Mutating a minibinder against a Bacillaceae DUF3052 protein

The surface this binder covers is a stretch of beta strand carrying two valines, bordered by loops and rich in arginine and lysine. It belongs to a DUF3052 domain-containing protein from Bacillaceae, and the binder is a helical miniprotein of 72 residues.

Target sequence: MHPLLKKMNYKNQSSVYVIKAPKEFETQMKEIADETTLLKDLNTDEKIGFVIVFCYEKADVEPHAQKIMPRLEEEALVWFAYPKKSSKRYKSDISRDTGWEPLGHTGFEPVRQVAIDEDWSALRFKNVDDIKTLTRNKKMTLSEKGKARKS

Starting binder: QPLRTPEAREAYRILRRQFPGYPDEILREAARNAAEDGEAENLRRALRAGNREQLFRIMELALGPEYGLEIQ

Predicted complex (target, then binder):
Amino acid sequence: MHPLLKKMNYKNQSSVYVIKAPKEFETQMKEIADETTLLKDLNTDEKIGFVIVFCYEKADVEPHAQKIMPRLEEEALVWFAYPKKSSKRYKSDISRDTGWEPLGHTGFEPVRQVAIDEDWSALRFKNVDDIKTLTRNKKMTLSEKGKARKS
Amino acid sequence: QPLRTPEAREAYRILRRQFPGYPDEILREAARNAAEDGEAENLRRALRAGNREQLFRIMELALGPEYGLEIQ
């Protein structure tokens, strides 16, 4: 299994969506495409079982969330990638803790962070209803449903 | 699994001291993942500030929901 897919908890979903990937990520995408069907856009009606969407700035988050979240299969793996603070190639207003409010509005919470490469980290998001133990305090919780669980 | 970098070993020392009730394998995995994602400096900052919630957040995101962690 491709190392990045293993790190991102890939479970042999039939298609891997990789959305808005930077040009320097193309080598990894070719390697992943040898193992599974890789799709680069969201223009089909197909359900999504596994997606990595690259966000370069806060304004990217909500449009992608609006397209992705209604199409998710049950237990889909949803990764939002963002530039690391240490990146010399990208400057962003997104961080681990900042820019994710639109995903909270859809009832999703971050549950895992991984490094993709020297420039990119990714956060895995999960529907709060599928999270058995919500471990963060209320002020760090994005969704209204998650905040209510902390009251 | 061995901790191969100074950053991973430092992260492990911080997490082990702060969360000694967790299995050693879990602490090592969290430390490796946090270091790989460049979070070692954030662990140091959170430790210096006494911000246990941030230490736990870094650990929780390094492991994911499958480990069933709870804040103490």

Nothing here is measured at the bench: the structures are predicted, and each effect is judged by how well the modelled interface scores.

At the outset, the binder's fourth helix lays L61 against target R96, P110, V111 and R112, with a backbone hydrogen bond to Q113. Binder E39, R57 and E66 form salt bridges with target R96, D97 and R124, respectively. Each variant is compared with the parent sequence, meaning the best design so far, and all mutations are in the binder.

We begin with D37A+Y67F. D37, in the second helix, rests on target V114 and A115 and hydrogen bonds to the A115 backbone, while loop residue Y67 has no stable contact. The variant scores above the starting design and becomes the parent sequence. A37 now sits against target Q113, its backbone bonding to S121. Binder E36 gains a backbone hydrogen bond to target K84, and E39 settles against Q113. A small, uncharged side chain may fit more easily along the strand, but F67, though it makes no contact, could share the credit.

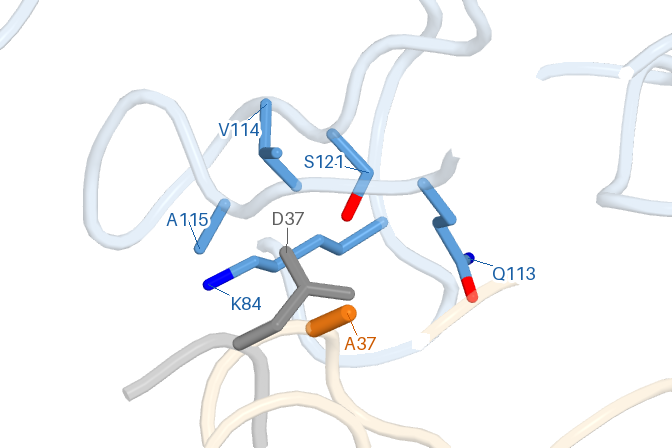
D37A with target K84, Q113, V114, A115 and S121; the old side chain is gray, the new one orange and the target residues blue. These views use one predicted model apiece and draw its polar contacts as dashes; the discussion ignores those that don't recur across predictions.

E53D shortens an acid in the fourth helix that has no lasting contact in the parent sequence. The prediction is essentially unchanged. D53 finds no partner either, so the length of this side chain seems to matter little.

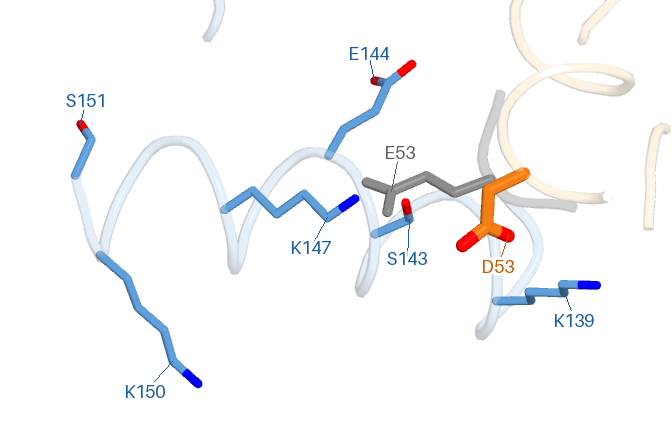
E53D with target K139, E144 and K147.

Q18Y+R52S changes residues in the first and fourth helices, neither steadily touching the target. This variant comes out behind in the prediction. The binder shifts, yet neither new side chain engages the target, so the contacts leave the loss unexplained.

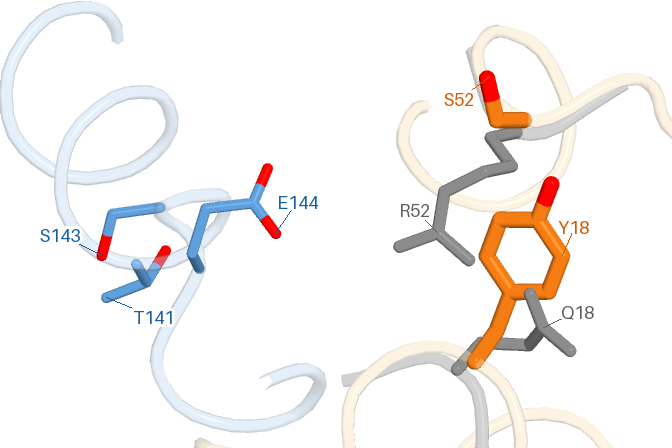
Q18Y+R52S with target T141, S143 and E144.

E53D returns in E53D+L63F, paired with a change to a fourth-helix leucine that only grazes target R112. The pair scores level with the parent sequence. F63 still just brushes R112, and in a shifted pose D53 hydrogen bonds to target N137. Binder N33 gains a bond to the target Q113 backbone, while binder Q54 loses one to D97, and packing around target R96 and the strand rearranges. These gains and losses may cancel.

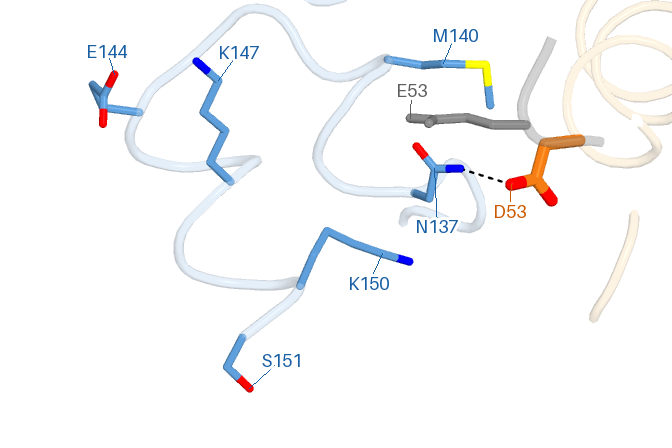
E53D, from E53D+L63F, with target N137, M140 and E144.

F56L removes a fourth-helix aromatic ring that has no regular contact in the parent sequence. The two come out about even. L56 also stays clear of the target, and although the binder moves and its E60 loses a salt bridge to target R136, there is no apparent cost.

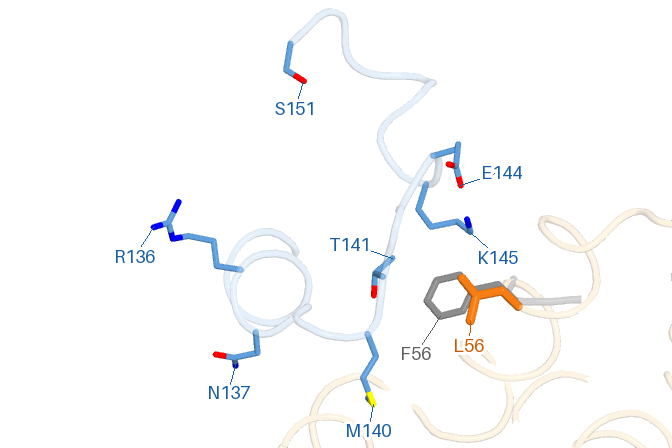
F56L with target R136, N137 and M140.

L69Q puts a polar amide in the binder's tail, where leucine lightly touches target T133 and T135. Neither sequence scores clearly above the other. Q69 gives up that touch, the pose moves, and the bridge from binder E60 to target R136 again disappears, suggesting that both contacts are dispensable.

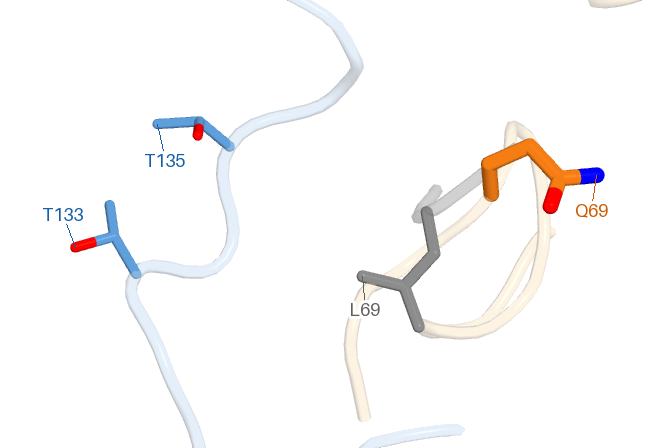
L69Q with target T133 and T135.

Y22Q replaces a loop tyrosine that has no steady partner on the target. The outcome is a tie. Q22 makes no contact either, and the backbone bond from binder E36 to target K84 drops out without evident penalty.

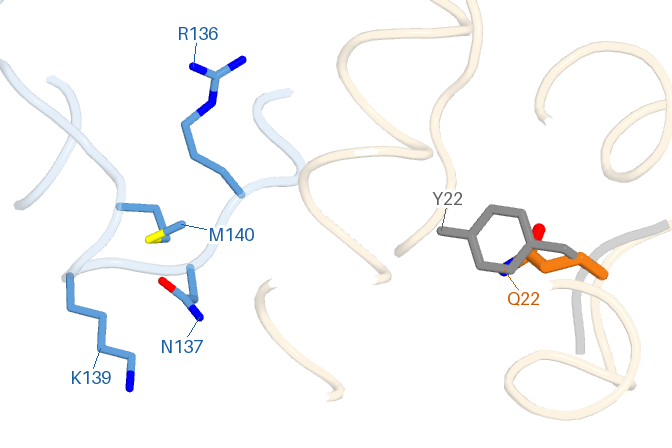
Y22Q with target R136, N137, K139 and M140.

E53A+L61F combines two fourth-helix mutations. E53 is unpaired, whereas L61 nestles against target R96, P110 and V111 and bonds through its backbone to Q113. The variant scores far below the parent sequence. It cannot be placed on the target with confidence, so there are no new contacts to read. A ring too bulky for the leucine's site is the natural suspect, though this pair does not isolate it.

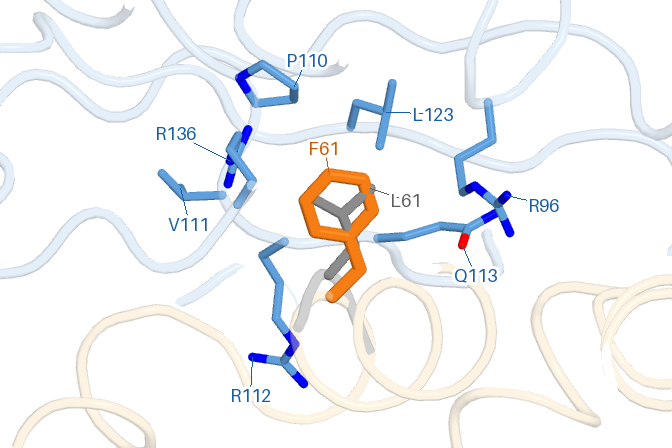
L61F, from E53A+L61F, with target R96, P110, V111, R112 and Q113.

G68K adds a long, basic side chain at a tail glycine with no settled contact. It comes out ahead in the prediction and is carried forward. K68 has no consistent partner, and the shifted binder even loses the Q54 hydrogen bond to target R96 and the E60 bridge to target R136. The contacts do not account for the gain; perhaps replacing glycine restricts the tail's flexibility.

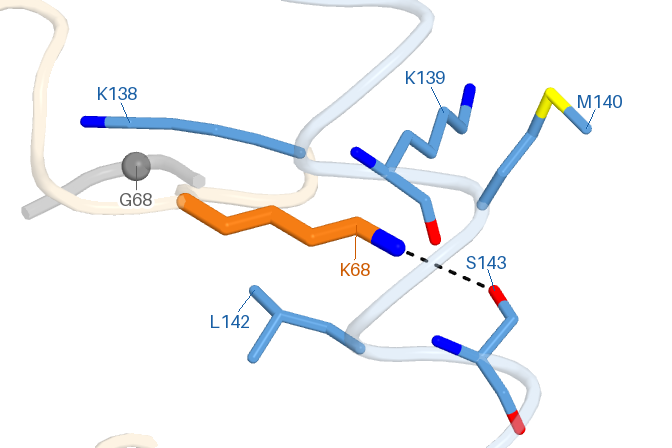
G68K with target K138, K139 and M140, the old binder superposed on the new pose.

E66D+K68E alters two tail residues. E66 hydrogen bonds to target N9 and pairs with R124, while K68 remains free. The prediction puts this variant far behind. D66 merely skims N9 and no longer bridges to R124, E68 contacts nothing steadily, and the pose shifts, restoring the bond from binder Q54 to target R96. Aspartate may be too short to reach R124, but the charge reversal at 68 could matter as well.

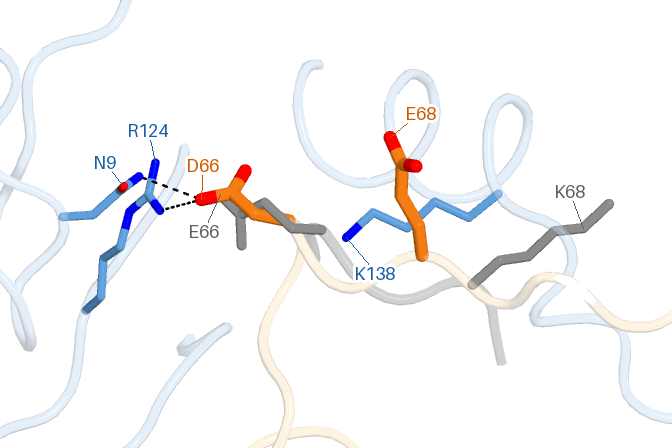
E66D+K68E with target N9, R124 and K138, the old binder superposed on the new pose.

L61K puts a charge where leucine lies against target R96, P110, V111 and R112. It scores far below the parent sequence, and no reliable binding pose emerges. Lysine would probably have to shed water beside two arginines, without an acid to compensate.

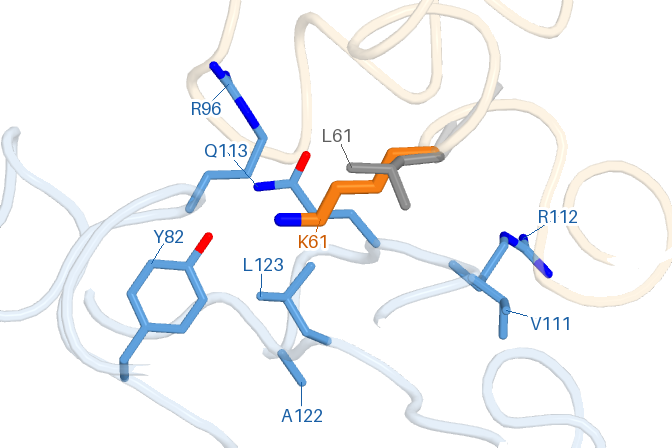
L61K with target R96, V111, R112 and Q113, the variant superposed on the earlier pose.

K68Y swaps the free tail lysine for an aromatic residue. The variant falls behind in the prediction. Y68 just reaches target T133, and as the binder shifts, its E53 bonds to target N137, its F56 leans on T135 and its R57 approaches R136. That meeting of positive charges may offset the added contacts, although why lysine suits this position remains unclear.

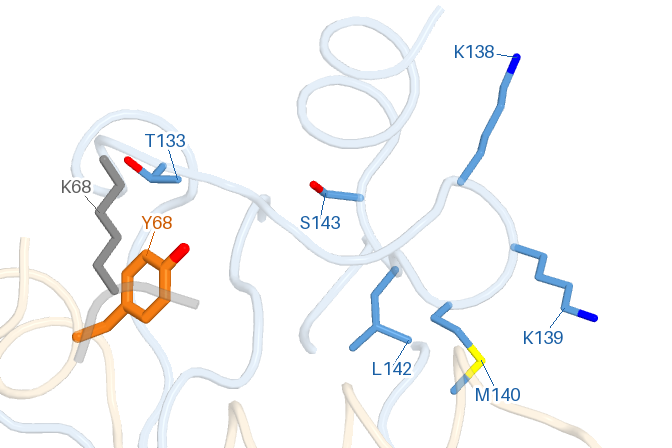
K68Y with target T133, K138 and M140.

In N42D+E60R, the third-helix asparagine being replaced only skirts target R96, and the fourth-helix glutamate only skirts V111. This variant scores above the parent sequence and takes its place. In an adjusted pose, D42 forms salt bridges with both target K85 and R96, while R60 makes glancing contact with P110 and V111. An acid between two basic groups is the likelier source of the gain, but neither mutation is tested alone.

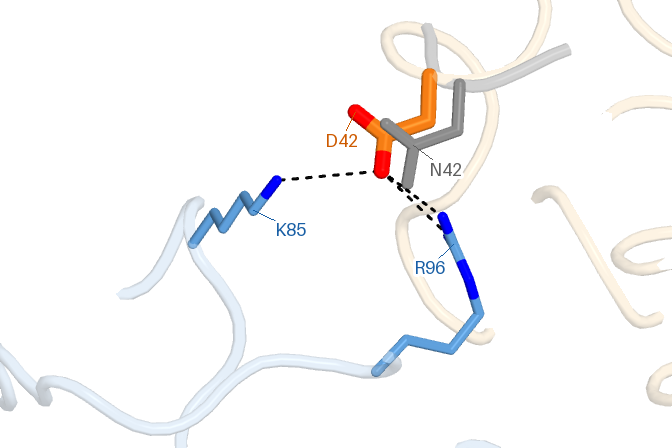
N42D, from N42D+E60R, with target K85 and R96.

E39W+E66A removes two acids. E39, in the third helix, lies against target R96 and Q113, forming a salt bridge with the former and a hydrogen bond with the latter; E66 has no stable contact in the current parent sequence. The variant comes out far behind, with no trustworthy pose. Tryptophan cannot reproduce the glutamate's charge pairing and may crowd the site, though a contribution from E66A cannot be excluded.

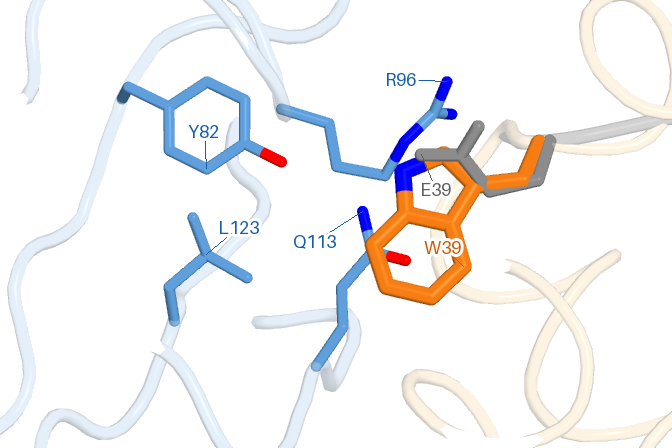
E39W, from E39W+E66A, with target Y82, R96 and Q113, the variant superposed on the earlier pose.

L61F is now tried alone, with the leucine still seated on target R96, P110, V111 and R112. It scores far below the parent sequence. F61 keeps all those neighbors and the backbone bond to target Q113, but the binder is displaced. Touching the same residues evidently does not ensure the same fit, and the rigid ring probably matches this site less well than a branched aliphatic side chain.

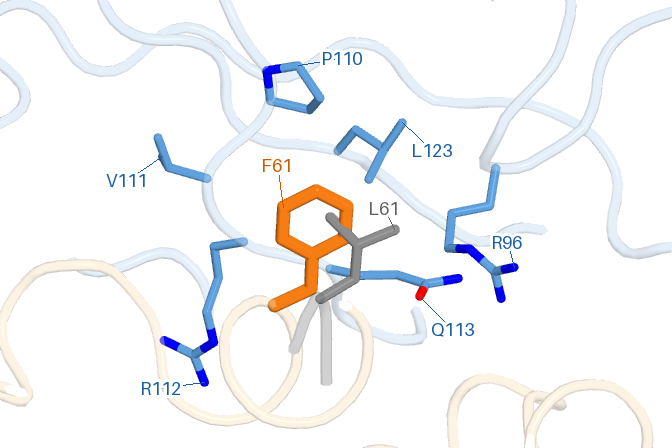
L61F with target R96, P110, V111, R112 and Q113.

L61H offers the same leucine site a smaller, polar ring. The prediction leaves it far behind, and the binder's placement becomes uncertain. Taken with phenylalanine and lysine, this suggests that the site selects for both leucine's shape and its nonpolar character.

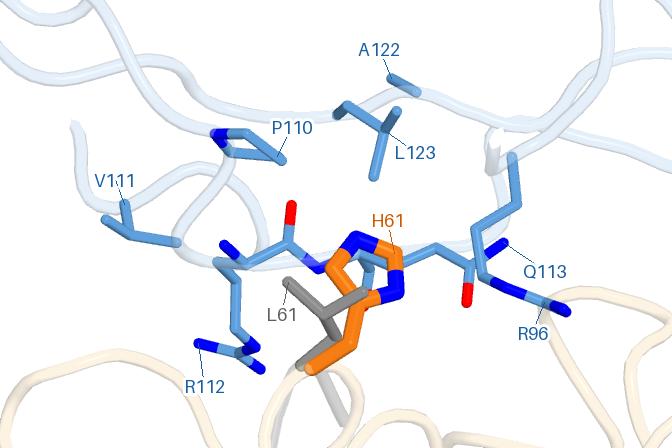
L61H with target R96, P110, V111 and R112, the variant superposed on the earlier pose.

The best design overall is D37A+N42D+E60R+Y67F+G68K, which scores far above the starting binder and has a confidently predicted interface.

Final binder: QPLRTPEAREAYRILRRQFPGYPDEILREAARNAAEAGEAEDLRRALRAGNREQLFRIMRLALGPEFKLEIQ

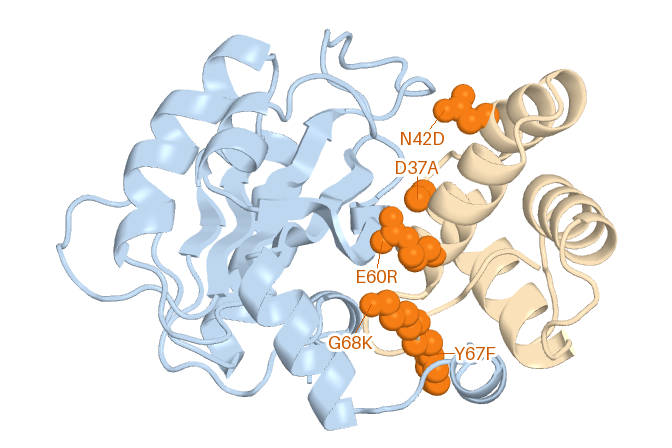
The final complex, with the target pale blue, the binder pale orange and side chains that differ from the start as orange spheres.

What the predictions favor against this target is a closely fitting aliphatic anchor flanked by complementary charges. Binder L61 provides the anchor on target R96 and P110 through R112, with backbone bonds from binder L61 and A62 to the strand. Binder I58 adds nonpolar packing on target R96, and P65 on V111 and L134. Acids suit the basic rim: binder E39 pairs with target R96, D42 with K85 and R96, and E36 with K7. Target D97 takes a salt bridge from binder R57 and a hydrogen bond from Q54.

The predictions also favor a small residue at binder position 37, beside target Q113 and S121, though only as part of a double mutation, and lysine at 68 over glycine or tyrosine, for reasons the contacts do not reveal. The changes tried at binder positions 22, 56 and 69 make little difference, as does E53D. Avoid rings or lysine at 61, and be wary of replacing E39 with a bulky residue or combining E66D with K68E.